# Mutating a minibinder against a bacterial heme-binding protein

The target is a bacterial heme-binding protein. Its site for the binder is a patch of hydrophobic and polar residues, formed by helices near the two ends of the chain and their adjoining loops.

Target sequence: MHMRPHLNEIDIILMCEAARRCAEANSWSVTIAIVDEGGALLRLERMDGTGSATSEIAIGKAKMAAISRRKSKDMEERIAERPVFLKLSYGLPIQGGLPIMVEKWCLGGIGVSGVQSHQDESIAQAALDALLSNAETISAILPAKAL

Starting sequence of the 73-residue minibinder: QSIAERVDEAGSKMTPARALSFVHRIMEWLRPNLPPSDKEYIEIRAALLKIAAEKGKDDPELAELFQEILSSN

Predicted starting complex, target first:
């Protein structure tokens, strides 16, 4: 048996709130998907005005990032160079998905769909930044054991 | 500055969602590291309760999550 960290409901609330704030600040309407380290869906939030097709797209981007432990854009670029890598995609290899990396652990993936791919990714990055920034604040206040 | 003072200062600037995560993580450290009778434990928990009251006041679901985190068992 091996112990590892996992995303909890509170982590998901924090990330989704940050992603929504980023989208709202830019007047963007998107769908946000968070998956666990195995690609299983944890949370799906579709903002009003966002098309229903974005739900599966956001999930696919999140899965790609979680399973590969890399940006979904990285596989997109690999496929553009070597199309055979389409057969190795475990999700949707389109920019807008990021792995949720905390220290050495991949806790899952976040995927965003509804605007341009680089804008989708910037929303996903805002969610990760909120998660990581809170960890930094806590680290600065508490003794190292709290990490 | 004490841990309690740093906690109070940091939490006052947070969004409700960020505050929830922050309070949770501080309590995860607090419970196993200090006895409940410790002066520092009491001061840190008082700071967390203040944050929870302010950041949870307009969202009953967040207020309930704060209560769960801060329950003494």
């Amino acid at each position: 048996m091996h112990m590892r960290p996992h995303l909890n409901e509170i982590d998901i609330i924090l990330m989704c709130e940050a992603a929504r704030r980023c989208a709202e600040a830019n007047s963007w309407s998107v769908t946000i998907a968070i998956v666990d380290e195995g690609g299983a869906l944890l949370r799906l939030e579709r903002m009003d005005g966002t098309g229903s097709a974005t739900s599966e797209i956001a999930i696919g981007k999140a899965k790609m990032a979680a399973i590969s432990r890399r940006k979904s854009k990285d596989m997109e670029e690999r496929i553009a160079e070597r199309p055979v890598f389409l057969k190795l995609s475990y999700g949707l290899p389109i920019q807008g998905g990021l792995p949720i990396m905390v220290e050495k652990w991949c806790l899952g993936g976040i995927g965003v769909s509804g605007v341009q791919s680089h804008q989708d990714e910037s929303i996903a990055q805002a969610a990760l930044d909120a998660l990581l920034s809170n960890a930094e604040t806590i680290s600065a206040i508490l003794p190292a054991k709290a990490l | 500055q004490s841990i309690a003072e740093r906690v109070d200062e940091a939490g006052s600037k947070m969004t409700p969602a960020r505050a929830l995560s922050f309070v949770h993580r501080i309590m995860e450290w607090l419970r196993p590291n200090l006895p409940p009778s410790d002066k520092e434990y009491i001061e840190i928990r008082a700071a967390l309760l203040k944050i929870a009251a302010e950041k949870g006041k307009d969202d009953p679901e967040l207020a309930e999550l704060f209560q769960e985190i801060l329950s003494s068992n």

One side of the target site includes Ile10, Asp11, Ile13, Leu14 and Glu17, and the other includes Asn134, Ile138, Ile141, Leu142 and Pro143. The binder meets it mainly through helix 2, with help from helices 1 and 4.

All structures and binding outcomes here are computed, not measured in an assay. Each variant is made from, and compared with, the best design so far, called the template.

## R6I/R25Y

What happens when two binder arginines lose their charge? R6I/R25Y is predicted to bind more weakly. In helix 1, Ile6 rests against target Ile141, as Arg6 does. In helix 2, Tyr25 keeps the contact with target Ile138 and adds hydrogen bonds to Asn8 and Asp11. Binder Arg18 loses its hydrogen bond to target Ser133, but the contacts do not clearly explain the decline. The starting design remains the template.

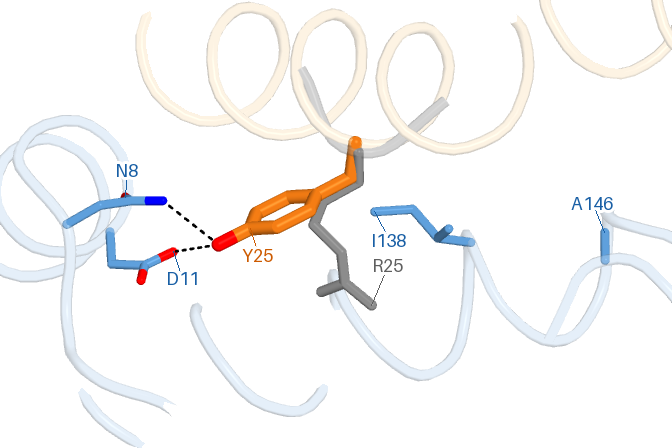
R25Y is shown with the old side chain gray, the new one orange, and target Asn8, Asp11 and Ile138 blue. Each close-up shows one of several predicted models, with close polar atoms joined by dashes; the text counts only contacts that most of the models share.

## I3L/L20F

Can one hydrophobic side chain stand in for another? I3L/L20F is expected to be a much weaker binder, with no reliable placement on the target. Binder Ile3 only grazes the site, whereas Leu20 lies against target Ile10 and Ile13. A rigid ring may fit poorly there, though neither mutation is tested alone.

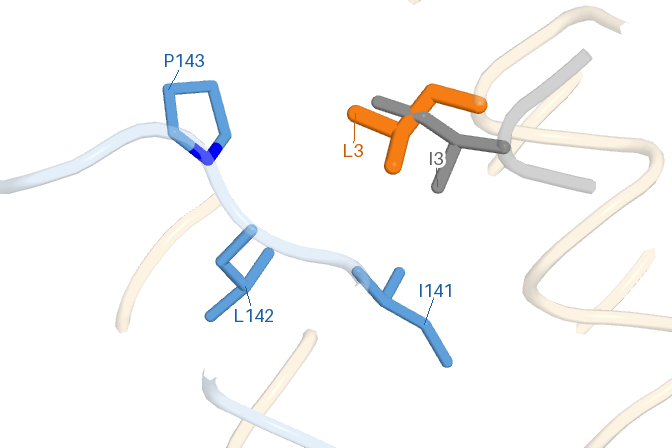
I3L appears beside target Ile141, Leu142 and Pro143.

## R18E/S21F

How does helix 2 take a charge reversal and an aromatic ring? R18E/S21F is predicted to bind far more tightly and becomes the template. Binder Ser21 touches target Leu14 and hydrogen-bonds to Asn134. Phe21 instead spans both sides of the target site, contacting Ile10, Leu14, Leu131, Asn134, Ala135 and Ile138.

Binder Glu18 packs against target Leu14 and Asn134, giving up the arginine's hydrogen bonds to Ser133, Asn134 and Thr137. Burial of hydrophobic surface by the ring plausibly outweighs the lost bonds, although the gain belongs to the pair.

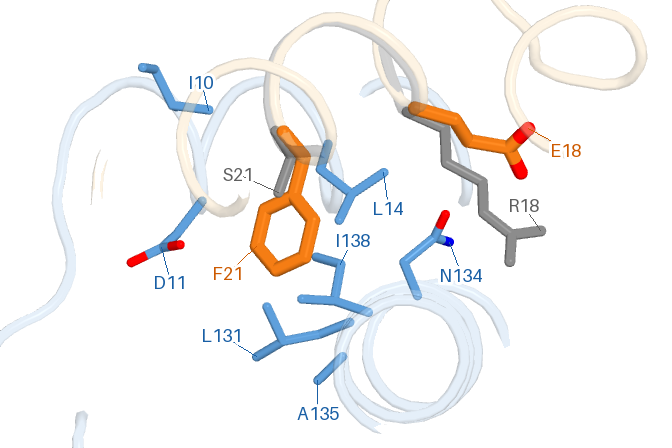
S21F and R18E are drawn with target residues including Ile10, Leu14, Leu131, Asn134 and Ile138.

## R6W/A17Y

Do large aromatics suit binder positions 6 and 17? R6W/A17Y is predicted to bind much more weakly, and its pose is uncertain. In the template, Arg6 meets target Ile141 and the small Ala17 sits against target Glu17. Tyrosine may need more room than that close approach allows.

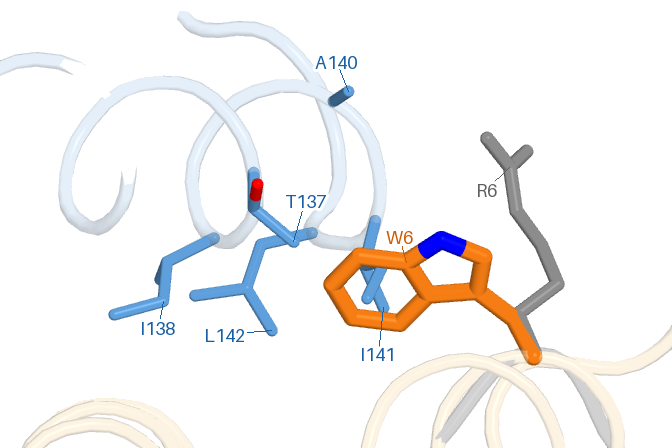
R6W is overlaid on the earlier pose near target Thr137, Ile138 and Ile141.

## I3L/I69M

What do conservative mutations in the flanking helices achieve? I3L/I69M is expected to be a weaker binder. Binder position 3 trades target Pro143 for Ile141, while Met69 in helix 4 retains the contact with target Ile10. The stiffer, β-branched isoleucines may simply fit better.

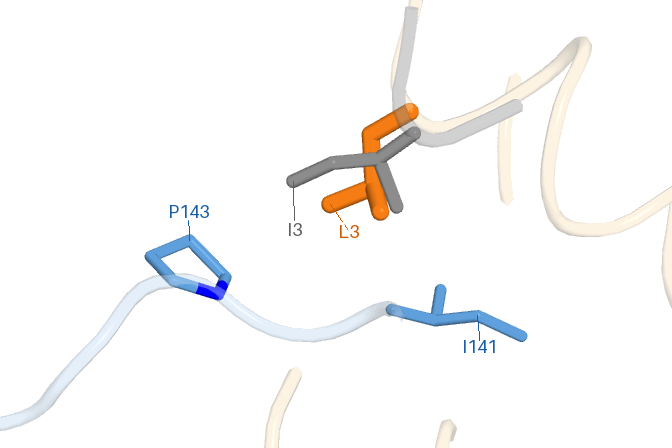
I3L is shown with target Ile141 and Pro143.

## I3W/R6Y

What if helix 1 presents two aromatic rings? The prediction for I3W/R6Y is much weaker binding, without a dependable pose. Binder Ile3 and Arg6 normally cover target Pro143 and Ile141, and two bulky rings may be hard to accommodate at this edge.

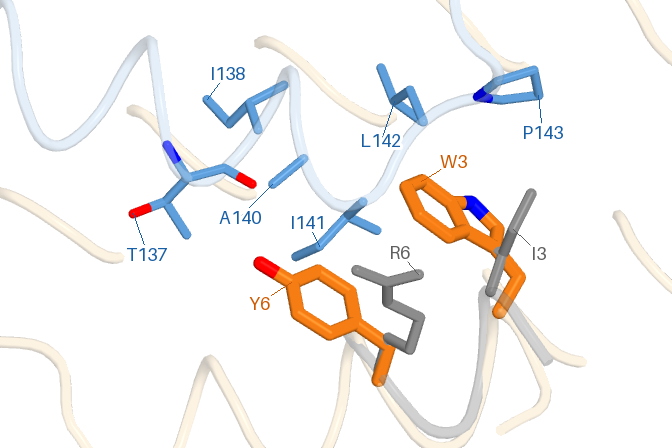
R6Y and I3W are laid onto the earlier pose beside target Ile138, Ile141, Leu142 and Pro143.

## A17H/W29L

Does it help to enlarge one end of helix 2 and trim the other? A17H/W29L is expected to be a far weaker binder and cannot be placed with confidence. Histidine may crowd target Glu17, while leucine may fall short of target Leu142 and Pro143, which the broad ring of binder Trp29 covers.

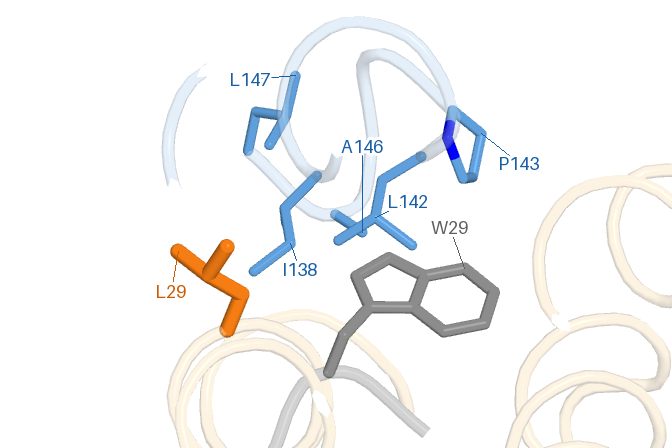
W29L is drawn near target Leu142, Pro143 and Ala146.

## R6A/F21I

Are smaller nonpolar residues enough at binder positions 6 and 21? R6A/F21I is predicted to bind much more weakly, and no trustworthy complex emerges. Isoleucine probably cannot match the ring's reach from target Leu14 to Ala135, and alanine offers target Ile141 little surface.

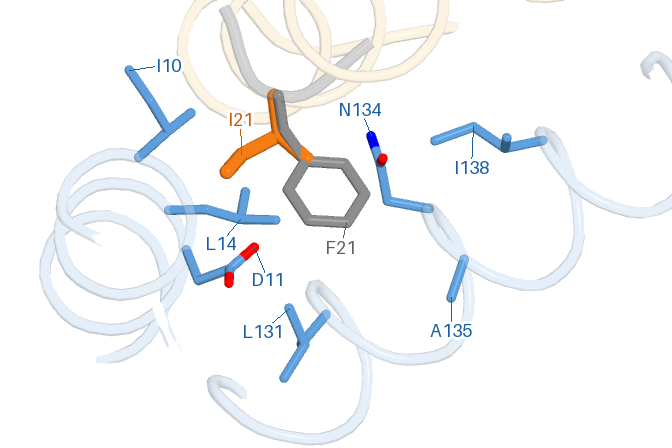
F21I appears among target Ile10, Leu14, Leu131, Ala135 and Ile138.

## R6N/A17R

What follows when arginine leaves binder position 6 and appears at 17? R6N/A17R is expected to be a much weaker binder. Asn6 still touches target Ile141. Arg17 forms a salt bridge with target Glu17 but also approaches the positive charge of target Arg21. The pose shifts, making some new contacts while pulling binder Glu18 off target Leu14 and Asn134, and binder Leu20 off target Ile10. The salt bridge apparently cannot offset the repulsion and displacement.

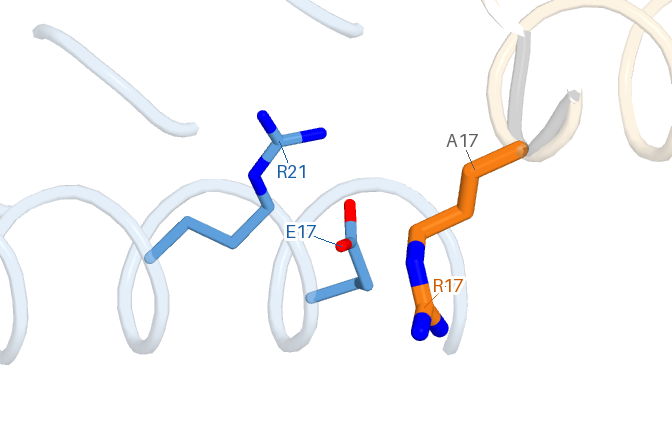
A17R is shown with target Glu17 and Arg21, with the old binder laid onto the new pose.

## F21S/L62Y

How does the binder fare with serine back at 21 and a ring in helix 4? F21S/L62Y is predicted to bind more weakly. Tyr62 settles against target Ile13, which Leu62 hardly reaches. Ser21 regains its hydrogen bond to target Asn134, but the phenylalanine's broad packing disappears, probably at a greater cost than the new contacts repay.

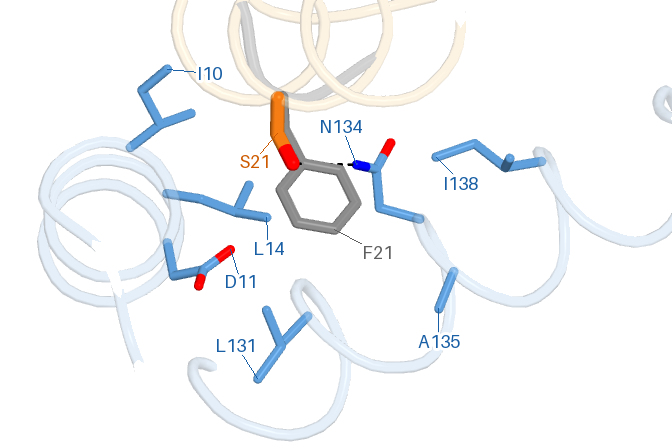
F21S is drawn with target Ile10, Leu14, Asn134 and Ile138.

## A17L/F22L

What do two new leucines in helix 2 do? A far weaker binder is expected from A17L/F22L, with no clear docking position. Binder Leu17 may be too bulky beside target Glu17, and position 22 loses the ring that rests on target Ile138 and Ile141.

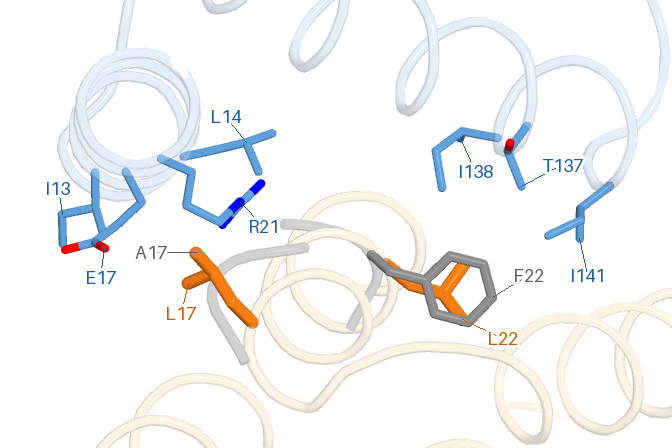
A17L and F22L are shown with target Leu14, Glu17, Arg21, Ile138 and Ile141.

## W29M/L62A

What is the effect of shrinking two outlying hydrophobic residues? Much weaker binding is predicted for W29M/L62A, whose position on the target is unresolved. Binder Leu62 only brushes target Ile13, so losing the Trp29 ring over target Leu142 and Pro143 seems the likelier cause. Alanine could also loosen the binder's own fold.

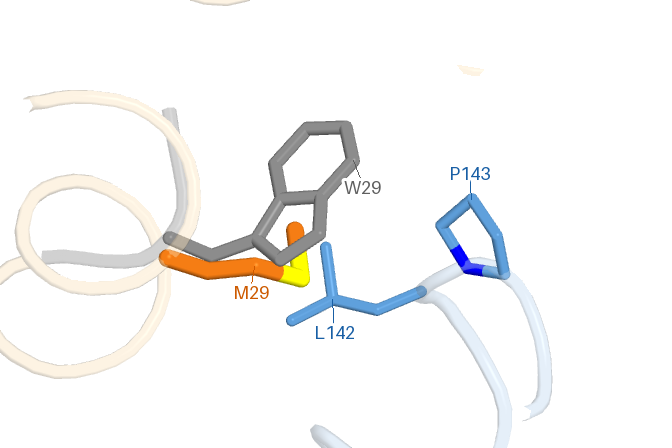
W29M is overlaid on the earlier pose beside target Leu142 and Pro143.

## F21N/I26T

How do polar side chains behave in the middle of helix 2? F21N/I26T is predicted to bind far more weakly. Binder Asn21 touches target Ile10 and Leu14 and hydrogen-bonds to Asp11 and Asn134, but no longer reaches Leu131, Ala135 or Ile138. Binder Thr26 keeps the contact with target Leu142. The new hydrogen bonds, which compete with water, probably cannot replace the lost hydrophobic burial.

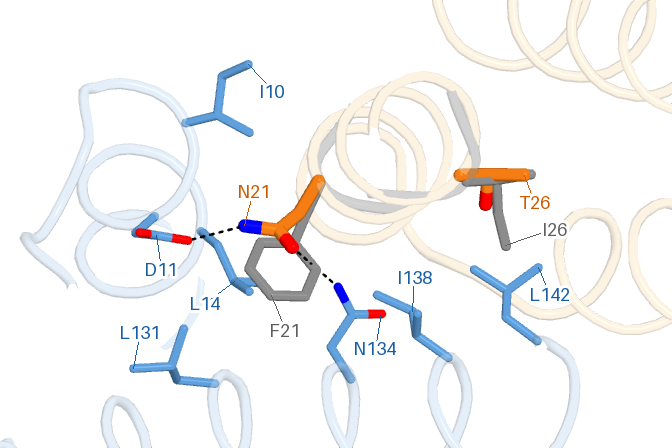
F21N and I26T appear with target Ile10, Asp11, Leu14, Asn134 and Leu142.

## R6V/E18W

What if two charged binder residues become hydrophobic? R6V/E18W is expected to be a much weaker binder, and its placement is doubtful. Tryptophan may not fit where Glu18 meets target Leu14 and Asn134, and valine may cover target Ile141 less well than the long arginine does.

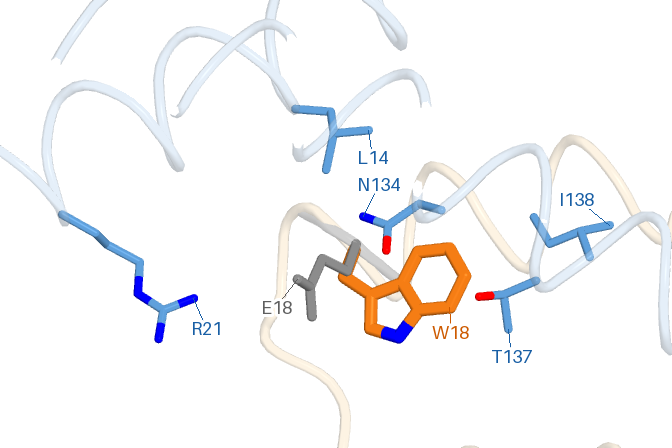
E18W is drawn with target Leu14, Arg21, Asn134 and Thr137.

## R25P/I26S

How does helix 2 respond to proline and serine? R25P/I26S is predicted to bind far more weakly, with no reliable pose. In the template, Arg25 forms a salt bridge with target Asp11 and leans on target Ile138, while binder Ile26 meets target Leu142. These contacts are probably lost, and proline may also kink the helix.

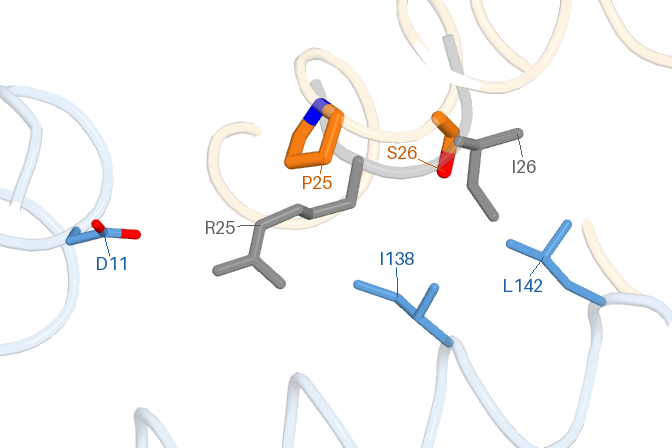
R25P and I26S are laid onto the earlier pose near target Asp11, Ile138 and Leu142.

## A17G/F22L

What happens when F22L is paired with glycine at binder position 17? A17G/F22L is expected to be a stronger binder and becomes the template. Where Ala17 presses against target Glu17, Gly17 hydrogen-bonds to it through the backbone, perhaps because removing the methyl group opens the way. Binder Leu22 only skims target Ile138 and Ile141.

Since A17L/F22L differs only at position 17, glycine is clearly favored over leucine there. Whether F22L helps or is merely tolerated remains unknown.

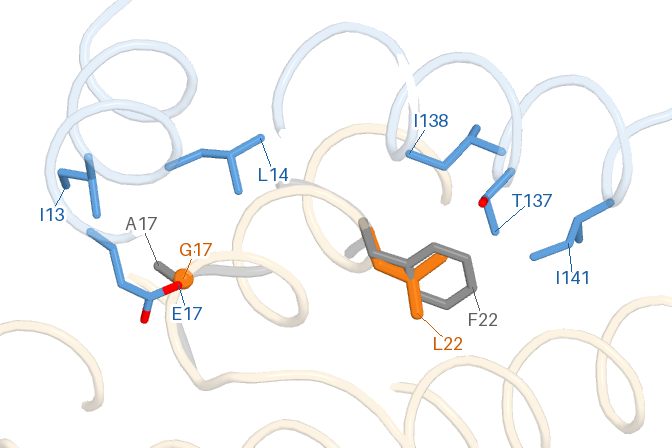
A17G and F22L are shown with target Leu14, Glu17, Ile138 and Ile141.

## The final design

The best design overall carries A17G/R18E/S21F/F22L and is predicted to bind far more tightly than the start, with a confidently modelled interface.

Final sequence: QSIAERVDEAGSKMTPGEALFLVHRIMEWLRPNLPPSDKEYIEIRAALLKIAAEKGKDDPELAELFQEILSSN

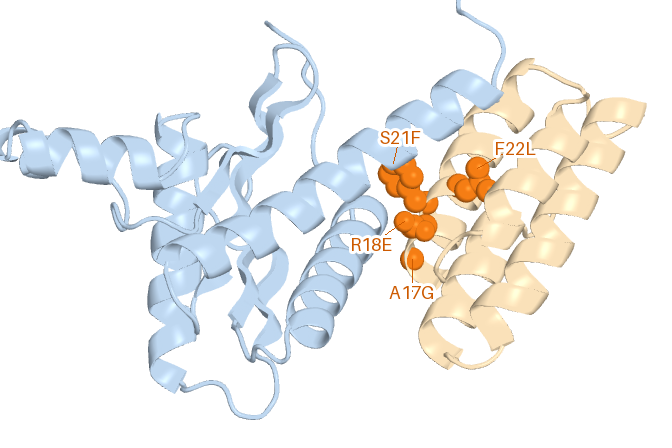
The whole final complex has the target pale blue, the binder pale orange, and the side chains that differ from the start as orange spheres.

## What this target wants from a binder

The predictions favor a helix with a hydrophobic face centred on Phe21, which bridges the target's two helices from Ile10 and Leu14 to Ala135 and Ile138. Around it, they favor keeping binder Leu20 and Ile69 against target Ile10, binder Ile26 against target Leu142, and the broad Trp29 ring over target Leu142 and Pro143.

At the edges, the favored design has glycine at 17, leaving the backbone open to target Glu17, and glutamate at 18, hydrogen-bonded to target Asn134. Binder Ile3 touches target Pro143, binder Arg25 lies on target Ile138, and binder Arg6 both covers target Ile141 and hydrogen-bonds to its backbone. Every variant replacing Arg6 is predicted to bind more weakly.

The predictions argue against bulk at binder position 17, smaller or polar residues at 21, trimming Trp29, aromatics at 3, 6, 18 or 20, and proline in the middle of helix 2. Because the mutations come in pairs, most of these single-position preferences are inferences.